Reshaping a nanobody against a TetR family regulator

How does a binder grip a helical surface made mostly of leucine, isoleucine, alanine and aromatic side chains, with a few polar groups at its edges? Nonpolar surface offers little to hydrogen bond with, and its shape must be matched without gaps or crowding. That is the problem a nanobody faces at this site on a TetR family transcriptional regulator from Actinomycetes.

Target sequence: MTPGRRGLQPRKQPRQARAELTKQRILTAAAHVFAEYGYAAGTTNRIAERARISIGSLYQYYPNKDAILAELLIRHLAREGA

Starting nanobody: QVQLQESGGGLVQPGGSLRLSCAASGSISSLDFLGWYRQDPGKGRELVALISRGGRTNYAGSVKGRFTISRDNAKNTVYLEMSSLKPEDTAVYYCNAARLTGGVSFETFWGQGTQVTVSS

The predicted pose of the binder on its target:
Amino acid sequence: MTPGRRGLQPRKQPRQARAELTKQRILTAAAHVFAEYGYAAGTTNRIAERARISIGSLYQYYPNKDAILAELLIRHLAREGA
Amino acid sequence: QVQLQESGGGLVQPGGSLRLSCAASGSISSLDFLGWYRQDPGKGRELVALISRGGRTNYAGSVKGRFTISRDNAKNTVYLEMSSLKPEDTAVYYCNAARLTGGVSFETFWGQGTQVTVSS
Repeated sequence: MTPGRRGLQPRKQPRQARAELTKQRILTAAAHVFAEYGYAAGTTNRIAERARISIGSLYQYYPNKDAILAELLIRHLAREGA
Repeated sequence: QVQLQESGGGLVQPGGSLRLSCAASGSISSLDFLGWYRQDPGKGRELVALISRGGRTNYAGSVKGRFTISRDNAKNTVYLEMSSLKPEDTAVYYCNAARLTGGVSFETFWGQGTQVTVSS
């Protein structure tokens, strides 16, 4: 399926890969929560509920929703190739 | 449309300081994020510093403790105070503004860039 996975660089450690998947789940959930409720009413509790993680686990990755929105922006700008 | 103009770049010796300014053509109080990015030749733009509408800041690890972002809403200006400059900080620095639009889309605005060169 993915023939281009061969590289000379080290692969991410399994723990780092799982953390990135969890971050992606949080960001995807945040996108939906912000779209549905708006930013002001899009609370971290709602994000955690949609991501199916505890609120405590969410805070291990992001201390507040400004940090979540900042990461969404950063990834958006990286996709622009700027 | 928000137009951004950077100033304050230049040549400085290692260990030196510079203050970058970014003047906006309109009110910055309604923007969700204001930030500074930099670009090395042959690379993509890298986040340097970001400040939210509420004043929360985010810094690249390589500049934390040396750089300070701030905003002056009355002057519609964003600043980057750079100290303890290193040759690796040499780059074109861009001001960016962003507004969240409907969910996860962003309306973004870029300045033209200002060159910072750190060399002995």

Every structure and outcome here is a computed prediction, and none comes from an experiment. Residues are numbered sequentially along each chain, not by an antibody scheme. Mutations are always in the nanobody, and the residues they contact belong to the target. Each variant is built on and compared with the current lead, initially the starting nanobody.

1. The first variant combines p.Arg56Ser in CDR2 with p.Gly102Arg in CDR3. Arg56 lies against target Asn64 and forms a salt bridge with Asp66, while Gly102 has no lasting contact. The calculation favors the pair, which becomes the current lead. Ser56 hydrogen bonds to Asp66, and Arg102 stays off the target. The salt bridge thus appears dispensable, although neither mutation can be credited separately.

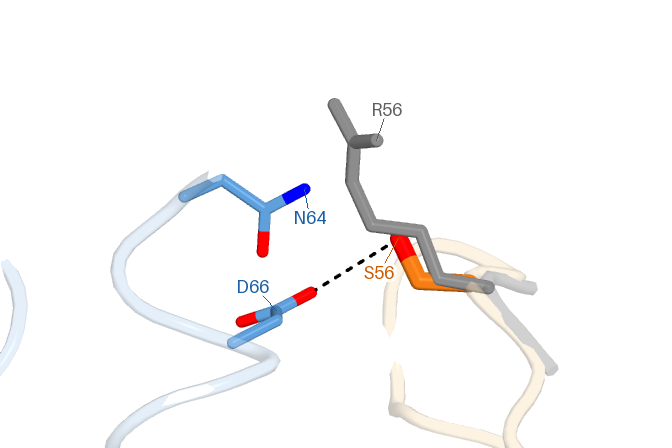
p.Arg56Ser beside target Asn64 and Asp66, with the old side chain gray, the new one orange and target residues blue. Dashes in these pictures mark polar contacts in a single prediction; a bond that most other predictions lack is treated as absent in the text.

2. Phe33 in CDR1 rests on target Leu69, Ala70 and Leu73, and p.Phe33Leu replaces its ring with a branched aliphatic group. The change is predicted to be neutral and is not kept. Leu33 covers the same three residues, suggesting that aromaticity is not required. Nearby, binder Ser52 fits more closely against Asp66, while binder Leu50 loses Leu73.

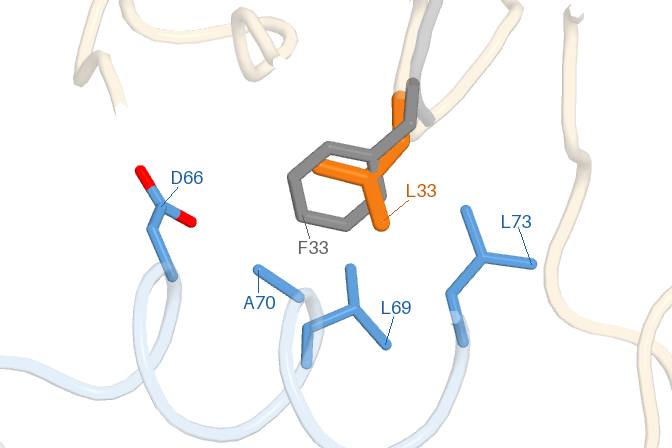
p.Phe33Leu with target Asp66, Leu69, Ala70 and Leu73.

3. Next, p.Phe33Tyr adds a hydroxyl to that same ring, and p.Asn58Asp charges a CDR2 residue that only grazes target Ala70. This variant underperforms in silico. Tyr33 hydrogen bonds to the backbone of Asp66 but loses Ala70, and Asp58 remains marginal. The cost may lie in burying a hydroxyl or in bringing a carboxylate toward the acidic Asp66.

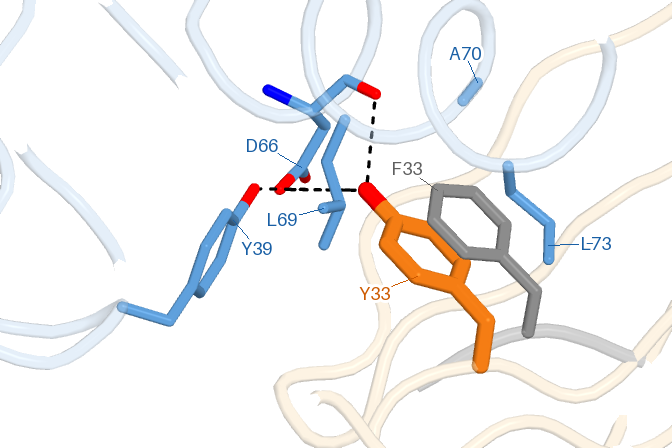
p.Phe33Tyr with target Tyr39, Asp66, Leu69, Ala70 and Leu73.

4. With p.Asn58Met, the amide that skims target Ala70 becomes a longer, nonpolar side chain. The modelled interface is no better or worse, so the current lead stands. Met58 settles onto Ala70, but binder Leu50 loses Ile74, and the two effects may cancel.

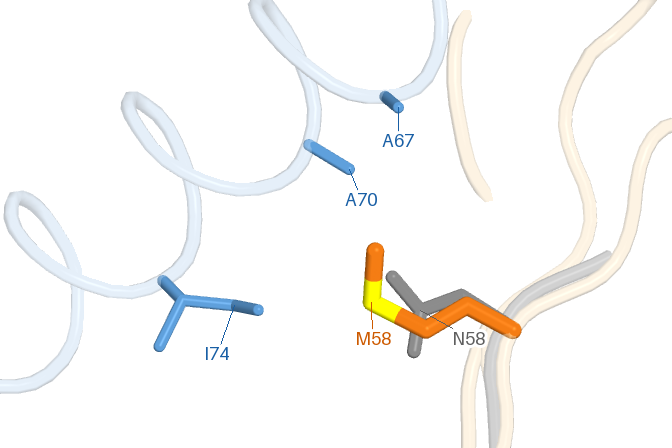
p.Asn58Met with target Ala67, Ala70 and Ile74.

5. Now p.Phe33Leu and p.Asn58Met are made together, replacing the ring over target Leu69, Ala70 and Leu73 and the amide near Ala70. The combination is predicted to be beneficial, and both mutations enter the current lead. Leu33 keeps its three partners, its neighbors shift as in variant 2, and Met58 now reaches Ala67 as well as Ala70. Perhaps the smaller residue at 33 lets CDR2 seat differently. Mutations that are neutral separately need not be neutral together.

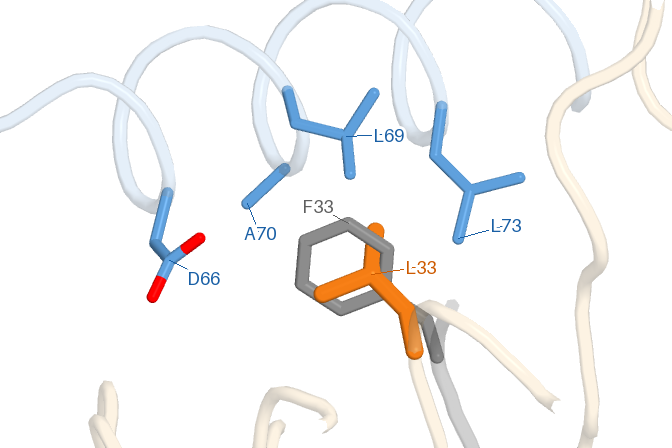
p.Phe33Leu with target Asp66, Leu69, Ala70 and Leu73.

6. This variant carries p.Leu33Phe, p.Leu50Gln, p.Val104Thr and p.Phe106Tyr. Leu33 covers its usual patch and Leu50 in CDR2 meets target Ala70; in CDR3, Val104 touches Ala31 and Phe106 spans Leu69, Leu72, Leu73 and His76. The calculation strongly disfavors the set. No reliable binding arrangement emerges, so new contacts cannot be assigned. Three mutations put polar groups at nonpolar contacts, a plausible but unproven cause.

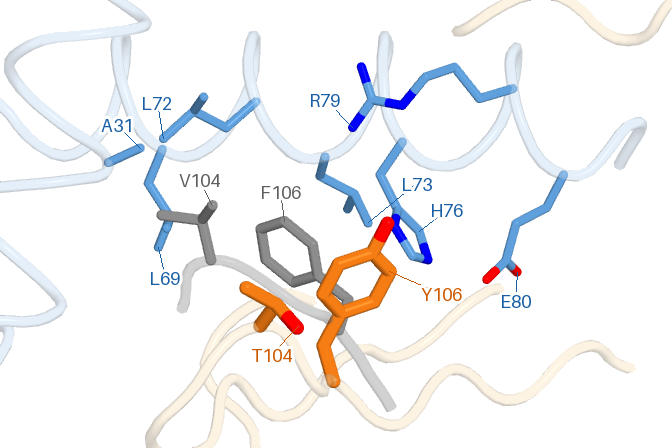
p.Phe106Tyr and p.Val104Thr, laid onto the earlier design's pose, with target residues including Ala31, Leu69, Leu72, Leu73 and His76.

7. Leu100 in CDR3 nestles against target Phe34, Tyr39 and Leu69, and p.Leu100Ser makes it short and polar. The mutation is expected to hurt. Ser100 retains only a faint contact with Leu69, probably leaving the two aromatic rings without their nonpolar cover.

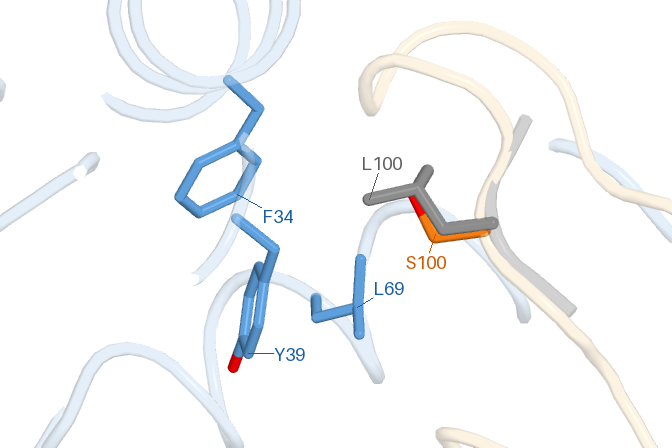
p.Leu100Ser with target Phe34, Tyr39 and Leu69.

8. At the base of CDR3, p.Ala98Val enlarges a residue that sits directly on target Leu73. The modelled interface deteriorates sharply. Val98 still touches Leu73, but binder Leu33 loses Ala70 and binder Thr108 loses Leu77. The two extra methyl groups seem to act as a wedge in an already filled space.

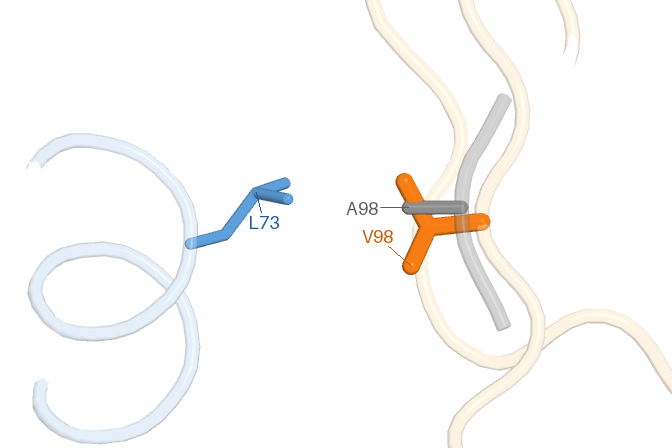
p.Ala98Val with target Leu73.

9. In CDR1, p.Leu31Phe alters a residue with no persistent target contact. The variant outperforms the current lead in silico and replaces it. Phe31 makes no stable contact either, so the interface does not explain the gain. An effect on loop shape is conceivable.

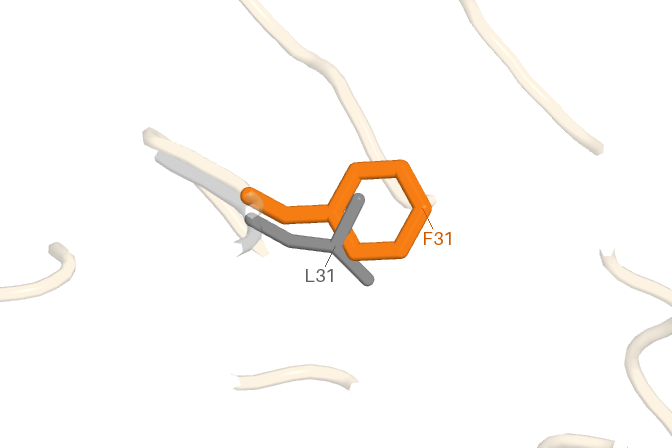
p.Leu31Phe, with no target residue near enough to be drawn.

10. Here p.Leu50Ile accompanies three CDR3 mutations, p.Thr101Leu, p.Gly103Asp and p.Glu107Ser. Leu50 contacts target Ala70, Gly103 brushes Ala31 and Ala35, and the other two have no regular partner. The modelled interface improves, and all four are carried forward. Ile50 adds Ile74, while the three new CDR3 residues stay clear of the target. Binder Val104 gains Phe34 and Ala35 as binder Leu100 gives up Phe34. Either the fit at 50 or a reseated loop could be responsible.

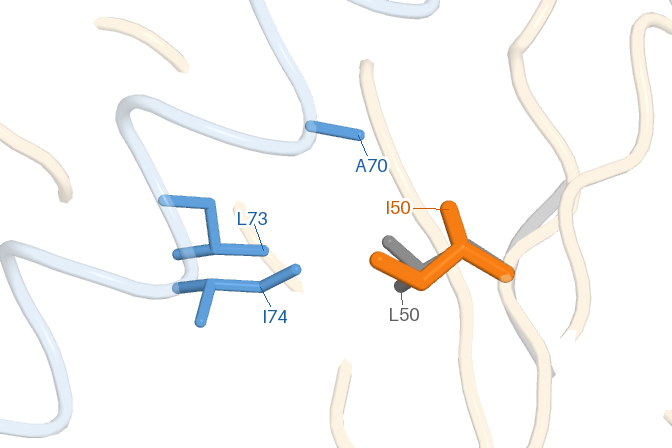
p.Leu50Ile with target Ala70, Leu73 and Ile74.

11. With p.Ala98Leu, the methyl group on target Leu73 gives way to a longer side chain that branches farther from the backbone. This is predicted to be highly deleterious. Leu98 reaches Leu69 as well, but the whole nanobody shifts. Despite some new contacts, binder Leu33, Tyr37 and Ile50 lose Leu73, Leu77 and Ile74, respectively. Taken with valine, this points to a lack of room at 98.

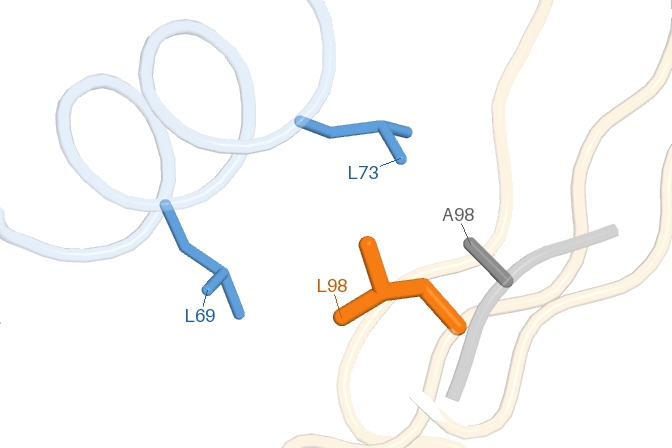
p.Ala98Leu with target Leu69 and Leu73.

12. The next pair is p.Leu33Ala, over target Leu69, Ala70 and Leu73, and p.Thr108Arg, at a CDR3 contact with Leu77. It underperforms by a wide margin in silico. Arg108 hydrogen bonds to His76 and the backbone of Leu73, but Ala33 hardly reaches the helix, and binder Ala98 and Ile50 lose Leu73 and Ile74. New polar bonds apparently cannot offset the disturbed nonpolar center.

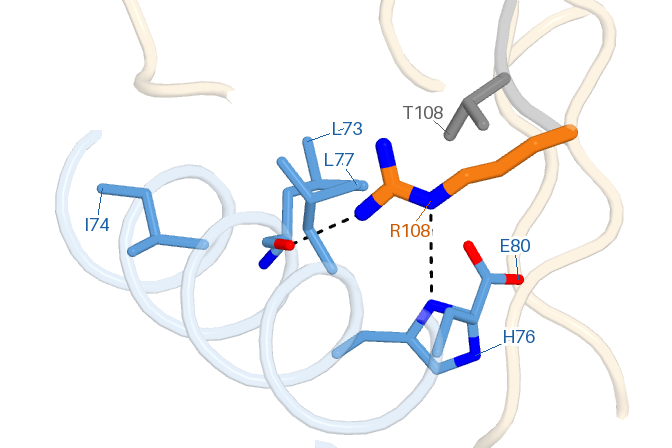
p.Thr108Arg with target Leu73, Ile74, His76, Leu77 and Glu80.

13. p.Leu33Trp puts a bulky indole on that patch, and p.Asn96Ile changes a CDR3 residue in glancing contact with target Leu73 and Leu77. Together they are expected to hurt considerably. Trp33 keeps leucine's partners and adds Asp66, while Ile96 only skims Leu77. Binder Ser52 loses its hydrogen bond to Asp66 and binder Ile50 loses Ile74. The indole may displace CDR2, though Ile96 could contribute.

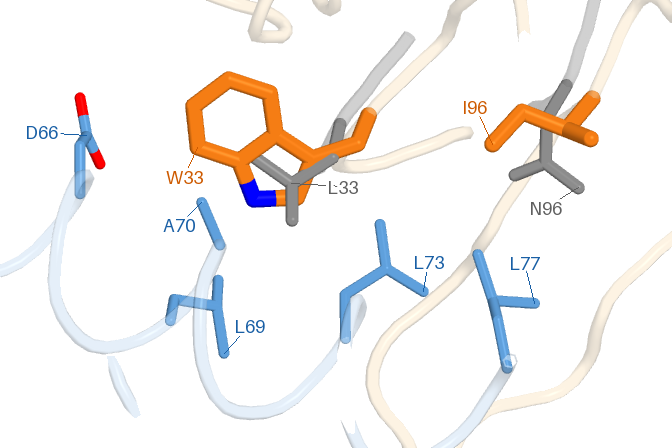
p.Leu33Trp and p.Asn96Ile with target Asp66, Leu69, Ala70, Leu73 and Leu77.

14. This variant combines p.Ile50Leu, p.Ser56Arg, p.Met58Phe and p.Leu100Ile. Ile50 contacts target Ala70 and Ile74, Ser56 bonds to Asp66, Met58 covers Ala67 and Ala70, and Leu100 meets Tyr39 and Leu69. The calculation disfavors it. Leu50 keeps both partners, Arg56 restores the salt bridge, Phe58 adds Asp66, and Ile100 trades Tyr39 for Phe34. These contacts reveal no clear culprit, and show that a salt bridge does not guarantee a better prediction.

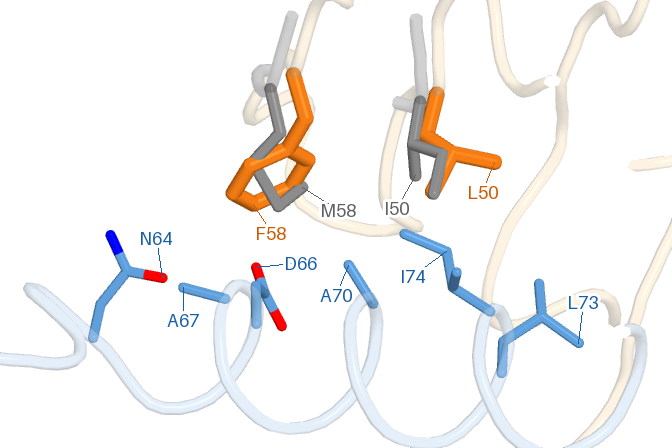
p.Met58Phe and p.Ile50Leu with target residues including Asp66, Ala67, Ala70 and Ile74.

15. p.Leu33Gly removes the side chain covering target Leu69, Ala70 and Leu73, while p.Ser56Lys replaces a hydroxyl bonded to Asp66. The pair is predicted to be severely deleterious. Gly33 retains just a trace of contact with Leu73, and Lys56 lies against Ala70, with a backbone hydrogen bond to Asp66 but no salt bridge. The nanobody moves, and binder Ala98 leaves Leu73. A cavity at 33 is a likely contributor.

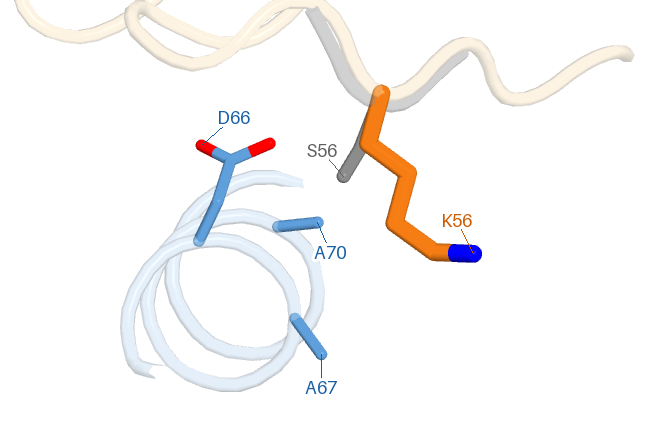
p.Ser56Lys with target Asp66, Ala67 and Ala70, the old binder laid onto the new pose.

16. p.Leu33Phe returns the ring to its original patch, and p.Val104Gly strips the side chain from target Ala31, Phe34 and Ala35. The modelled interface deteriorates greatly. Phe33 keeps all three contacts, but Gly104 only grazes the two alanines, and framework Leu47 loses Ile74. Losing valine's cover probably matters, though variants 4 and 5 suggest that Phe33 also carries a cost alongside Met58.

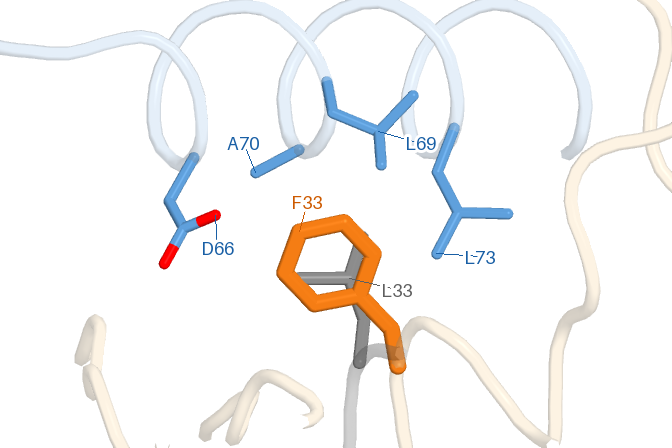
p.Leu33Phe with target Asp66, Leu69, Ala70 and Leu73.

17. Phe106 spreads across target Leu69, Leu72, Leu73 and His76, and p.Phe106Met substitutes a flexible nonpolar chain. The variant underperforms in silico. Met106 holds three of those contacts but misses Leu72, although binder Leu100 regains Phe34. A broad, rigid ring seems to fill this surface better.

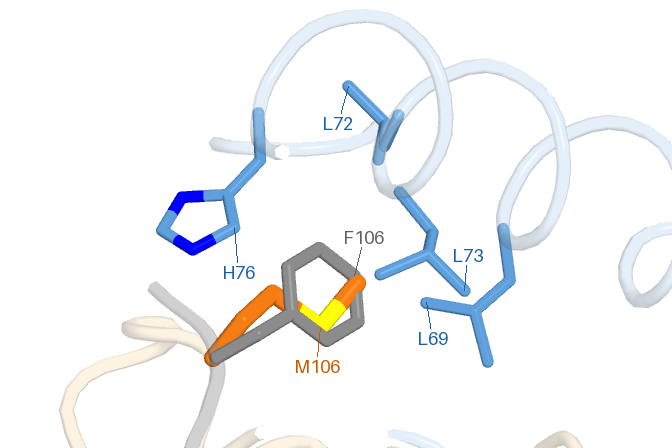
p.Phe106Met with target Leu69, Leu72, Leu73 and His76.

18. p.Leu33His and p.Val104Thr bring polar groups to two nonpolar contacts, on target Leu69, Ala70 and Leu73 and on Ala31, Phe34 and Ala35. The calculation heavily disfavors them. His33 hydrogen bonds to the backbone of Asp66 but loses Leu73, and Thr104 loses Phe34. Shedding water from these groups may cost more than one bond repays, though their shares cannot be separated.

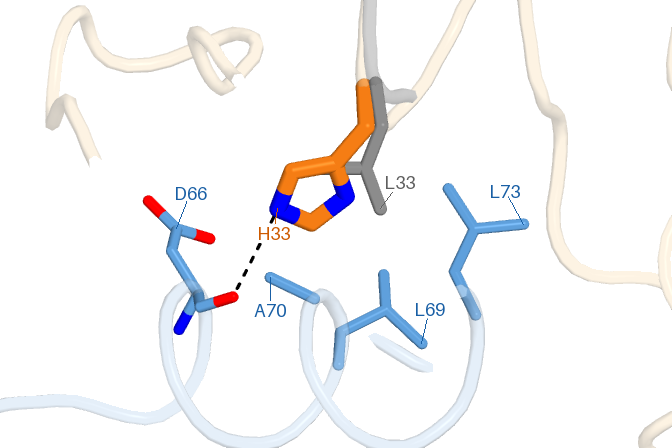
p.Leu33His with target Asp66, Leu69, Ala70 and Leu73.

The best design is variant 10, which is predicted to be far better than the starting nanobody and has a confidently modelled interface. It carries p.Leu31Phe, p.Phe33Leu, p.Leu50Ile, p.Arg56Ser, p.Asn58Met, p.Thr101Leu, p.Gly102Arg, p.Gly103Asp and p.Glu107Ser.

Final nanobody: QVQLQESGGGLVQPGGSLRLSCAASGSISSFDLLGWYRQDPGKGRELVAIISRGGSTMYAGSVKGRFTISRDNAKNTVYLEMSSLKPEDTAVYYCNAARLLRDVSFSTFWGQGTQVTVSS

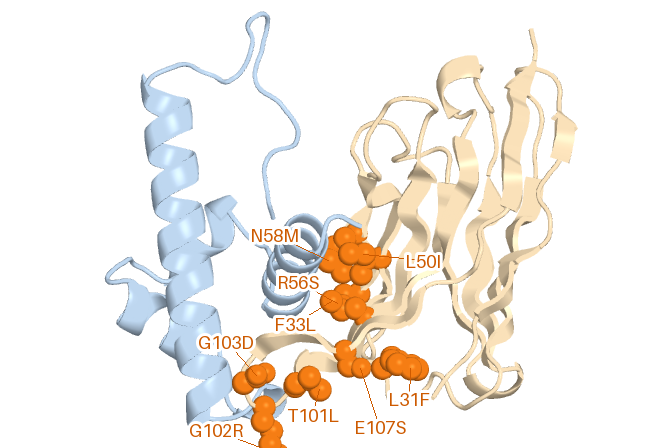
The final complex, with the target pale blue, the nanobody pale orange and side chains that differ from the start as orange spheres.

For this target, the predictions favor closely fitted nonpolar cover of the helix bearing Leu69, Ala70 and Leu73. Single mutations give the firmest guidance: the binder does best with a small alanine at 98, leucine at 100 against Tyr39 and Leu69, and an aromatic phenylalanine at 106 reaching Leu72. Leucine at 33 is favored when paired with methionine at 58.

Evidence from combined mutations supports isoleucine at 50 over target Ala70 and Ile74, and valine at 104 against Ala31, Phe34 and Ala35. At the edge, binder Ser52 and Ser56 hydrogen bond to target Asp66 with no need for a salt bridge. Framework Tyr37, Leu47 and Trp110, never varied, join binder Thr108 in covering target Ile74 and Leu77. Phenylalanine at binder position 31 is favored without evident contact.

The predictions argue against enlarging 98, shrinking 100 to serine or giving up the ring at 106. More tentatively, they discourage tiny, very bulky or polar residues at 33, glycine or threonine at 104, and any new hydrogen bond gained at the expense of nonpolar fit.